# Mutating a minibinder against the SD1-8 lectin domain

The target was the bulb-type lectin domain of Arabidopsis thaliana receptor-like serine/threonine-protein kinase SD1-8.

Target sequence: TLSASESLTISSNNTIVSPGNVFELGFFKPGLDSRWYLGIWYKAISKRTYVWVANRDTPLSSSIGTLKISDSNLVVLDQSDTPVWSTNLTGGDVRSPLVAELLDNGNFVLRDSKNSAPDGVLW

Starting binder: MEFLEFEEKGDYQFSLAVDANRKDKDGYYTAHFFVFKDGELKFYDKKVKTIKEAEKEFKKFVKKYQ

Here is the predicted structure of the unmutated complex.
Amino acid sequence: TLSASESLTISSNNTIVSPGNVFELGFFKPGLDSRWYLGIWYKAISKRTYVWVANRDTPLSSSIGTLKISDSNLVVLDQSDTPVWSTNLTGGDVRSPLVAELLDNGNFVLRDSKNSAPDGVLW
Amino acid sequence: MEFLEFEEKGDYQFSLAVDANRKDKDGYYTAHFFVFKDGELKFYDKKVKTIKEAEKEFKKFVKKYQ
């Protein structure tokens, strides 16, 4: 999981792994150029099997990038703290800390940290 | 990300991902196609009415590659 006080960065080389070690979420650079993406891939098979990419239209151009929860949204920020991708939620009614979770079905979800039921999921 | 399919053809690796819980306003799913070869990752999308149609379109997409 990723809590509202945590961030995932390219430099940390950390990933989020689903509870059953099925999927992994993190930053990756698919080629030799400086294009970085946040994505989800299947962890349990050795081949590169991507299932989702957040900032596919706006790759990060450097090895400095951050995923965090900001203003009740998941955001990917570049080295200038400029969003290159966001969930763009406009509900405006969230009052509690949020958490992001990667599930064994490959879903990366944003939910109320105090409500693990399906109706607590915002994105 | 409830439906996933994978295919290899030569040096290419393909994947299909569809979020079965998300449809656009017209009732269409978005089938995400990924093509990976030697550090190159390419992205394609296709709107489909059903998950079975996504699978059919994926197979056609893979066939276009050597």

All structures and changes in binding were predicted by computation, and none was checked by measurement.

1. In the p.Phe6Gln + p.His32Glu variant, the predicted interaction was strengthened. The starting binder could not be placed reliably, but now its Gln6 lay against target Thr49, while Glu32 hydrogen-bonded to target Trp52 and met Arg56. An acid plausibly suited that arginine, although neither mutation was tested alone. This became the running best.

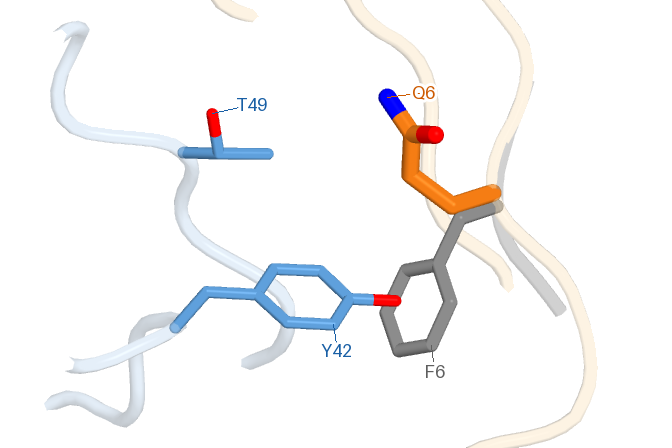
Close-up of p.Phe6Gln by target Tyr42 and Thr49, with the old binder overlaid on the new pose (old side chain gray, new orange, target blue). Throughout, dashed lines are the polar contacts of just the one model drawn; the description keeps to bonds found in a majority of the models.

2. Under p.Met1Leu, predicted affinity went down. Binder Met1 had nestled against target Trp52 and Trp123 and made a backbone hydrogen bond with Phe108. With leucine, no dependable binding mode emerged, perhaps because a branched chain fitted the tryptophans less well than flexible methionine. Met1 stayed.

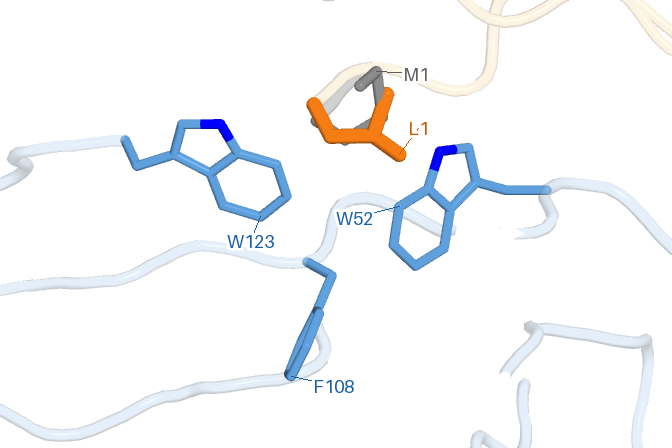
Close-up of p.Met1Leu by target Trp52, Phe108 and Trp123.

3. With p.Glu2Lys + p.Phe3Ile + p.Gln6Phe + p.Leu41Met, modelled binding stayed about the same. Binder Ile3 gave up contacts with target Phe23, Tyr42 and Val51, and the binder's new Phe6 took them over. Keeping this hydrophobic patch covered may have evened out the exchange. The running best was unchanged.

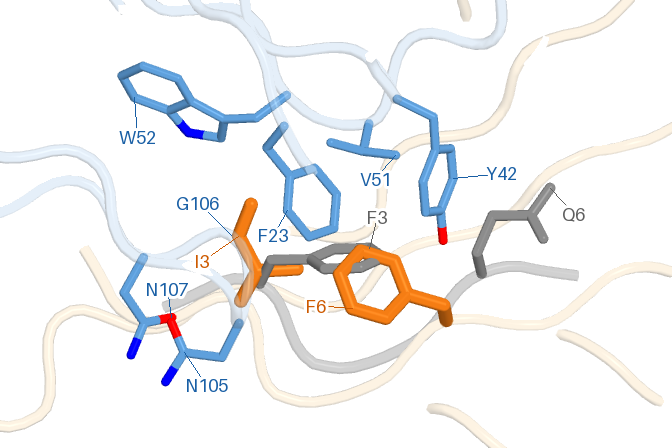
Close-up of p.Phe3Ile + p.Gln6Phe by target Phe23, Tyr42 and Val51.

4. In the p.Glu2Gln + p.Gln13Tyr + p.Ala17Val + p.Tyr44Glu variant, the computed interaction was greatly weakened. Binder Gln13 had hydrogen-bonded to target Thr49, and binder Ala17 had rested on target Trp52. Larger replacements might have crowded the interface, but without a credible complex the cause remained open. The set was dropped.

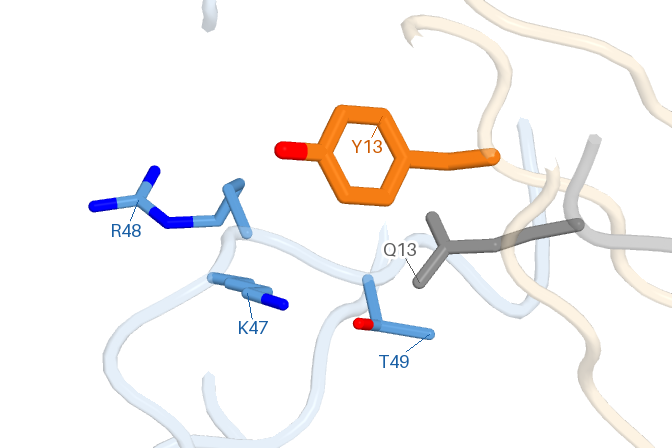
Close-up of p.Gln13Tyr by target Lys47, Arg48 and Thr49.

5. Under p.Asp19Pro, predicted affinity rose. Binder Asp19 had hydrogen-bonded to target Trp123, whereas proline made no lasting contact, so the contacts did not explain the gain. Proline restricts the backbone and may have steadied this binder loop. The variant became the running best.

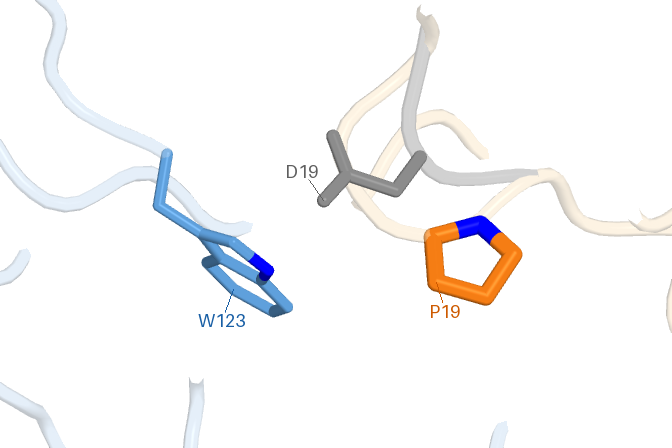
Close-up of p.Asp19Pro by target Trp123.

6. With p.Phe3Lys + p.Asn21Lys + p.Phe34Leu + p.Leu41Met, modelled binding went up. In the binder's first strand, Lys3 still covered target Phe23, Tyr42, Val51 and Gly106 and added a hydrogen bond to Tyr42. Lysine can do both because its hydrocarbon stem ends in an amine. Binder Leu34 met target Tyr50 and Trp52, binder Met41 met target Phe28 and Tyr50, and binder Lys21 had no steady partner. Credit could not be divided, and all four entered the running best.

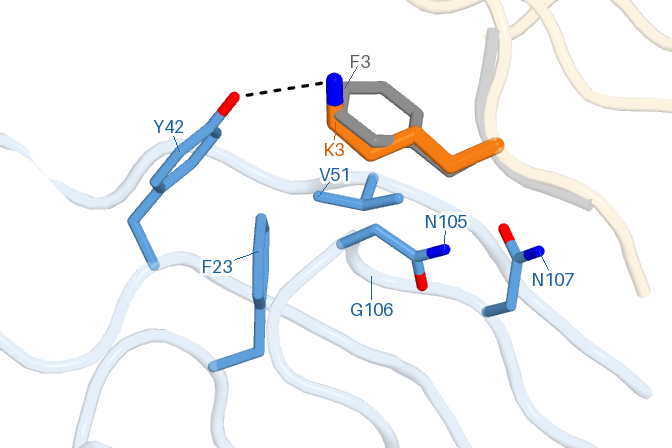
Close-up of p.Phe3Lys by target Phe23, Tyr42 and Val51.

7. In the p.Ala20Met + p.Thr30Tyr + p.Leu34Val + p.Asp45Gln variant, the predicted interaction was much weakened, leaving the binder's placement uncertain. Of these binder residues, only Leu34 had made substantial contact, with target Tyr50 and Trp52. Valine may have been too short, though the other mutations could have contributed. None was kept.

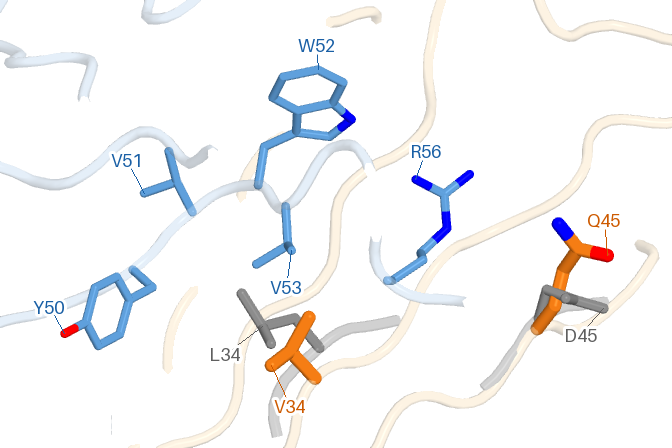
Close-up of p.Leu34Val + p.Asp45Gln by target Tyr50, Trp52 and Arg56.

8. Under p.Lys3Phe + p.Glu32Tyr + p.Phe36Leu + p.Tyr44Lys, computed affinity fell sharply, and no reliable arrangement was found. Binder Glu32 had formed a salt bridge with target Arg56, which also bonded to the backbone of binder Tyr44. Removing the acid and adding a positive charge nearby may have been unfavorable. The running best stood.

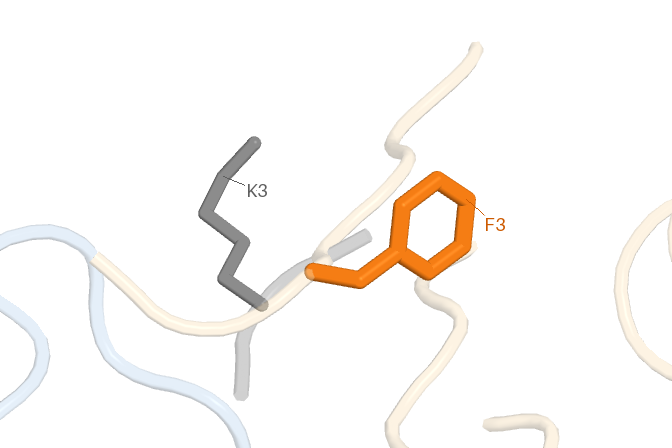
Close-up of p.Lys3Phe, with the old binder overlaid on the new pose.

9. With p.Met1Tyr + p.Phe43Leu, expected binding dropped steeply. Binder Met1 had contacted target Trp52 and Trp123, while binder Phe43 had spanned target Tyr37, Val53 and Arg56. Both sites may have fitted poorly afterward, but the complex was too uncertain to tell. The pair was discarded.

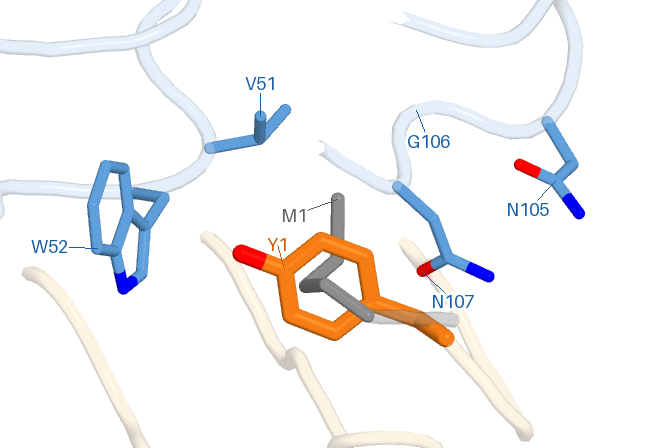
Close-up of p.Met1Tyr by target Trp52 and Asn107, with the old binder overlaid on the new pose.

10. In the p.Glu2Thr + p.Ala17Val + p.Met41Leu + p.Asp45Glu variant, the modelled interaction was greatly weakened. Binder Glu45 gained a salt bridge with target Arg56, and binder Leu41 traded target Tyr50 for Pro30 and Tyr37. However, the binder's first strand loosened: Thr2 only grazed target Asn107, Met1 left target Trp123, and Lys3 left target Tyr42. These losses apparently outweighed the new charge pair, and the set was rejected.

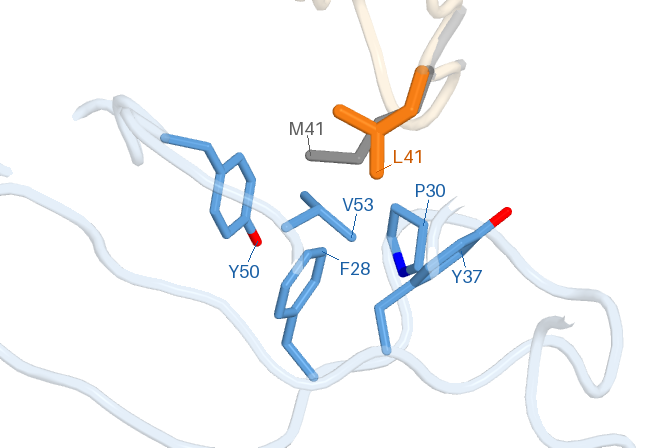
Close-up of p.Met41Leu by target Phe28, Pro30, Tyr37 and Tyr50.

11. Under p.Lys3Ile + p.Phe36Tyr + p.Lys42Glu + p.Tyr44Phe, predicted affinity went far down. Binder Ile3, shorter and lacking an amine, lost target Phe23 and Tyr42, which may have contributed. Binder Tyr36 and Phe44 preserved the earlier contacts, and position 42 still had no steady partner. Nothing was carried forward.

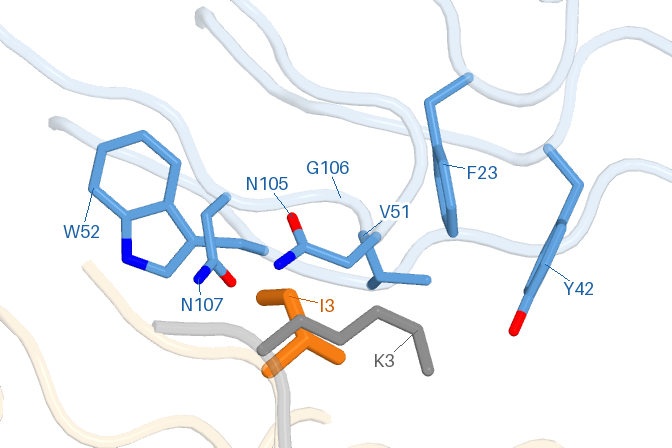
Close-up of p.Lys3Ile by target Phe23, Tyr42 and Val51.

12. With p.Glu2Leu + p.Leu34Pro + p.Phe36Leu + p.Asp45Glu, computed binding fell heavily, and no trustworthy complex remained. Binder Leu34 and Phe36 had both leaned on target Tyr50. Proline lacks a backbone amide hydrogen and may have disrupted the binder's third strand, in contrast to its benefit in a loop. The variant was set aside.

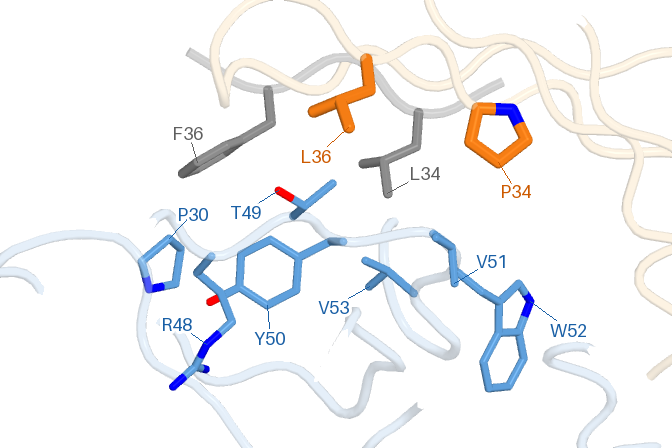
Close-up of p.Leu34Pro + p.Phe36Leu by target Tyr50 and Trp52.

13. In the p.Lys3Phe + p.Gln6Phe + p.Leu34Ile + p.Met41Ile variant, the predicted interaction was roughly preserved. Hydrogen bonds to target Tyr42 and Tyr50 disappeared, but binder Phe3 covered the same patch as lysine, and binder Glu8 paired with target Lys47. The isoleucines retained contact with target Trp52 and Phe28. Gains and losses seemingly balanced, and the running best stayed.

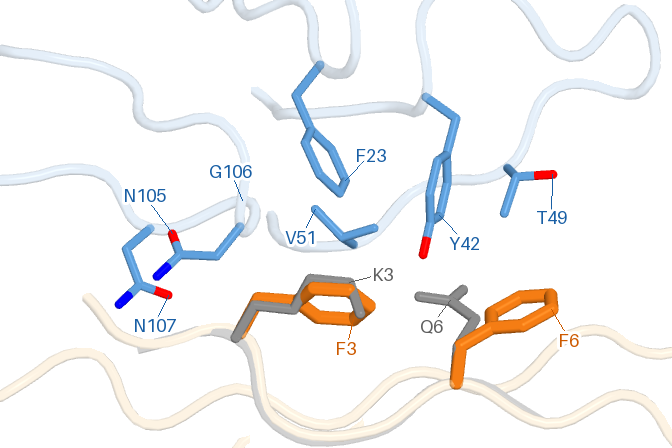
Close-up of p.Lys3Phe + p.Gln6Phe by target Phe23, Tyr42 and Thr49.

14. Under p.Gln6Trp + p.Ala20Tyr + p.Lys21Thr + p.Thr30Asp, expected affinity went down. Binder Trp6 kept target Thr49 but lost Tyr42 and the hydrogen bond to the Tyr50 backbone, while binder Tyr20 settled against target Trp123. Variant 13 had tolerated the same losses at position 6, so they alone did not explain the decline. The mutations were not retained.

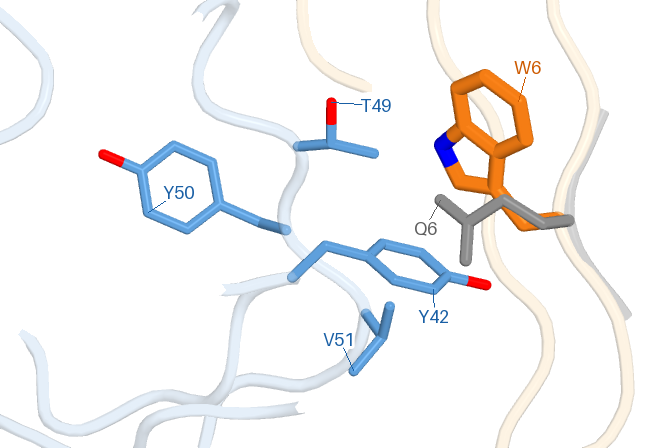
Close-up of p.Gln6Trp by target Tyr42, Thr49 and Tyr50.

15. With p.Glu32Tyr, modelled binding dropped sharply. Tyrosine still touched target Trp52 and Arg56 but made neither the hydrogen bond nor the salt bridge. The binder shifted, and its Met1 lost target Phe108 and Trp123. This single mutation suggested that the acid's polar bonds held the binder in register, and Glu32 was kept.

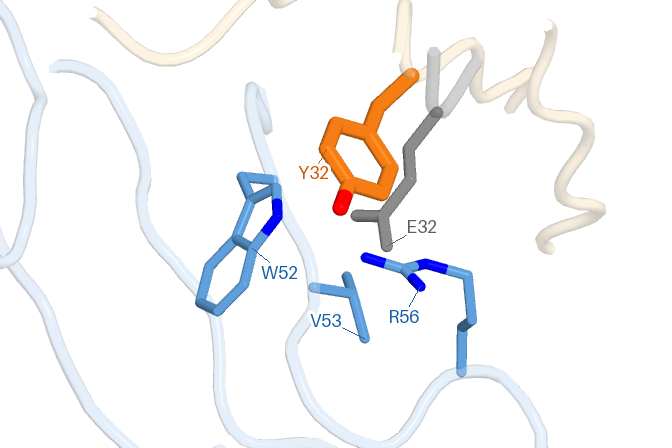
Close-up of p.Glu32Tyr by target Trp52, Val53 and Arg56.

16. In the p.Phe36Tyr variant, the predicted interaction was severely weakened. The ring still lay on target Tyr50, yet binder Met1 lost target Phe108 and Trp123, and binder Glu2 lost target Asn107. Local contacts did not reveal why one hydroxyl mattered so much, but it may also have hurt variant 11. Phe36 remained.

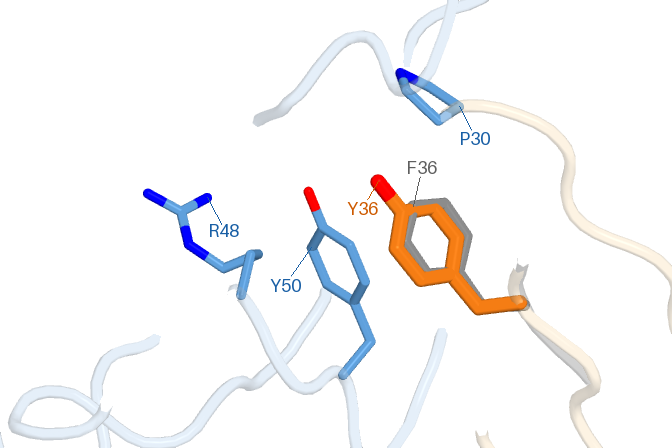
Close-up of p.Phe36Tyr by target Pro30, Arg48 and Tyr50.

17. Under p.Tyr44Thr, computed affinity slipped slightly. This fourth-strand binder residue hydrogen-bonded to target Arg56 through its backbone both before and after, which probably made the side chain less important. The running best kept tyrosine.

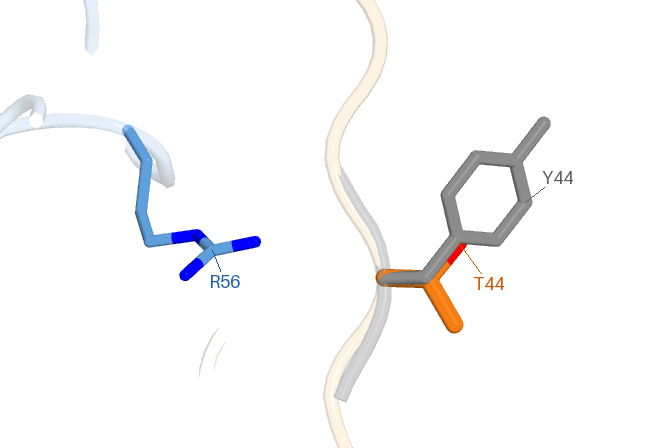
Close-up of p.Tyr44Thr by target Arg56.

18. With p.Glu2Lys + p.Lys3Ile, predicted binding went down. Binder Lys2 only brushed target Asn107, binder Ile3 lost target Phe23 and Tyr42, and binder Gln6 lost target Tyr42 and Tyr50. Variant 3 had tolerated Lys2 and Ile3, possibly because its Phe6 filled the vacated patch. The pair was not adopted.

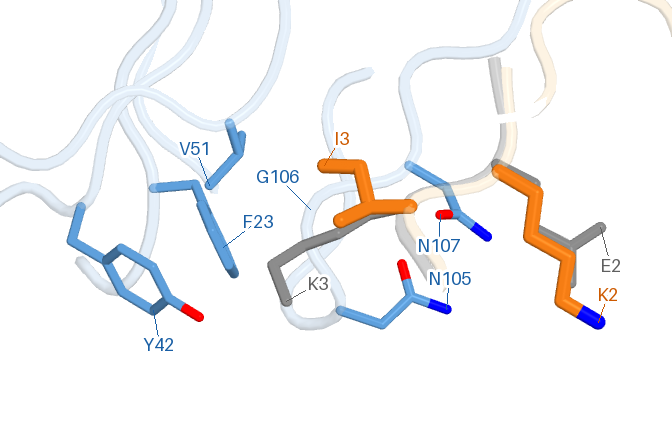
Close-up of p.Glu2Lys + p.Lys3Ile by target Phe23, Tyr42 and Asn107.

The overall best was variant 6, predicted to bind far better than the start, with moderate confidence in its modelled interface. It carried p.Phe3Lys + p.Phe6Gln + p.Asp19Pro + p.Asn21Lys + p.His32Glu + p.Phe34Leu + p.Leu41Met.

Final binder: MEKLEQEEKGDYQFSLAVPAKRKDKDGYYTAEFLVFKDGEMKFYDKKVKTIKEAEKEFKKFVKKYQ

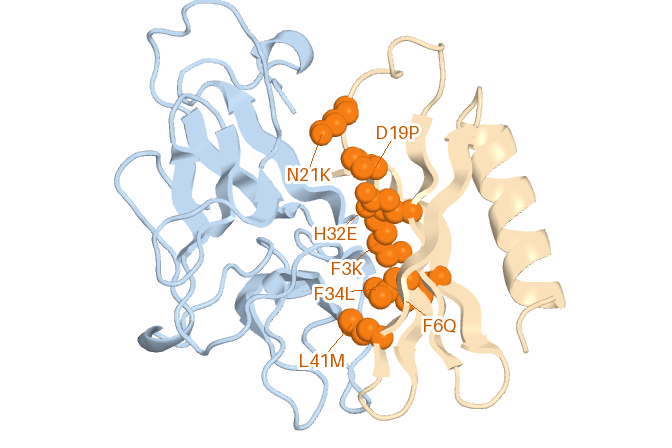
The whole final complex, with the target pale blue, the binder pale orange and side chains that differ from the start as orange spheres.

For this target, the predictions favored hydrophobic contact with its aromatic residues, supported by a few polar bonds. Single mutations gave the clearest preferences in the binder: flexible methionine at position 1 against target Trp52 and Trp123, glutamate at 32 for target Trp52 and Arg56, phenylalanine at 36 on target Tyr50, and proline in the loop at 19.

Combined mutations suggested, less firmly, covering target Phe23, Tyr42 and Val51 with a long or aromatic side chain from binder position 3, or alternatively 6. The best designs also had sizeable hydrophobic residues at binder positions 34, 41 and 43. The predictions disfavored binder Leu1, Tyr32 and Tyr36 individually, along with combinations that uncovered the hydrophobic patch or put valine or proline at 34.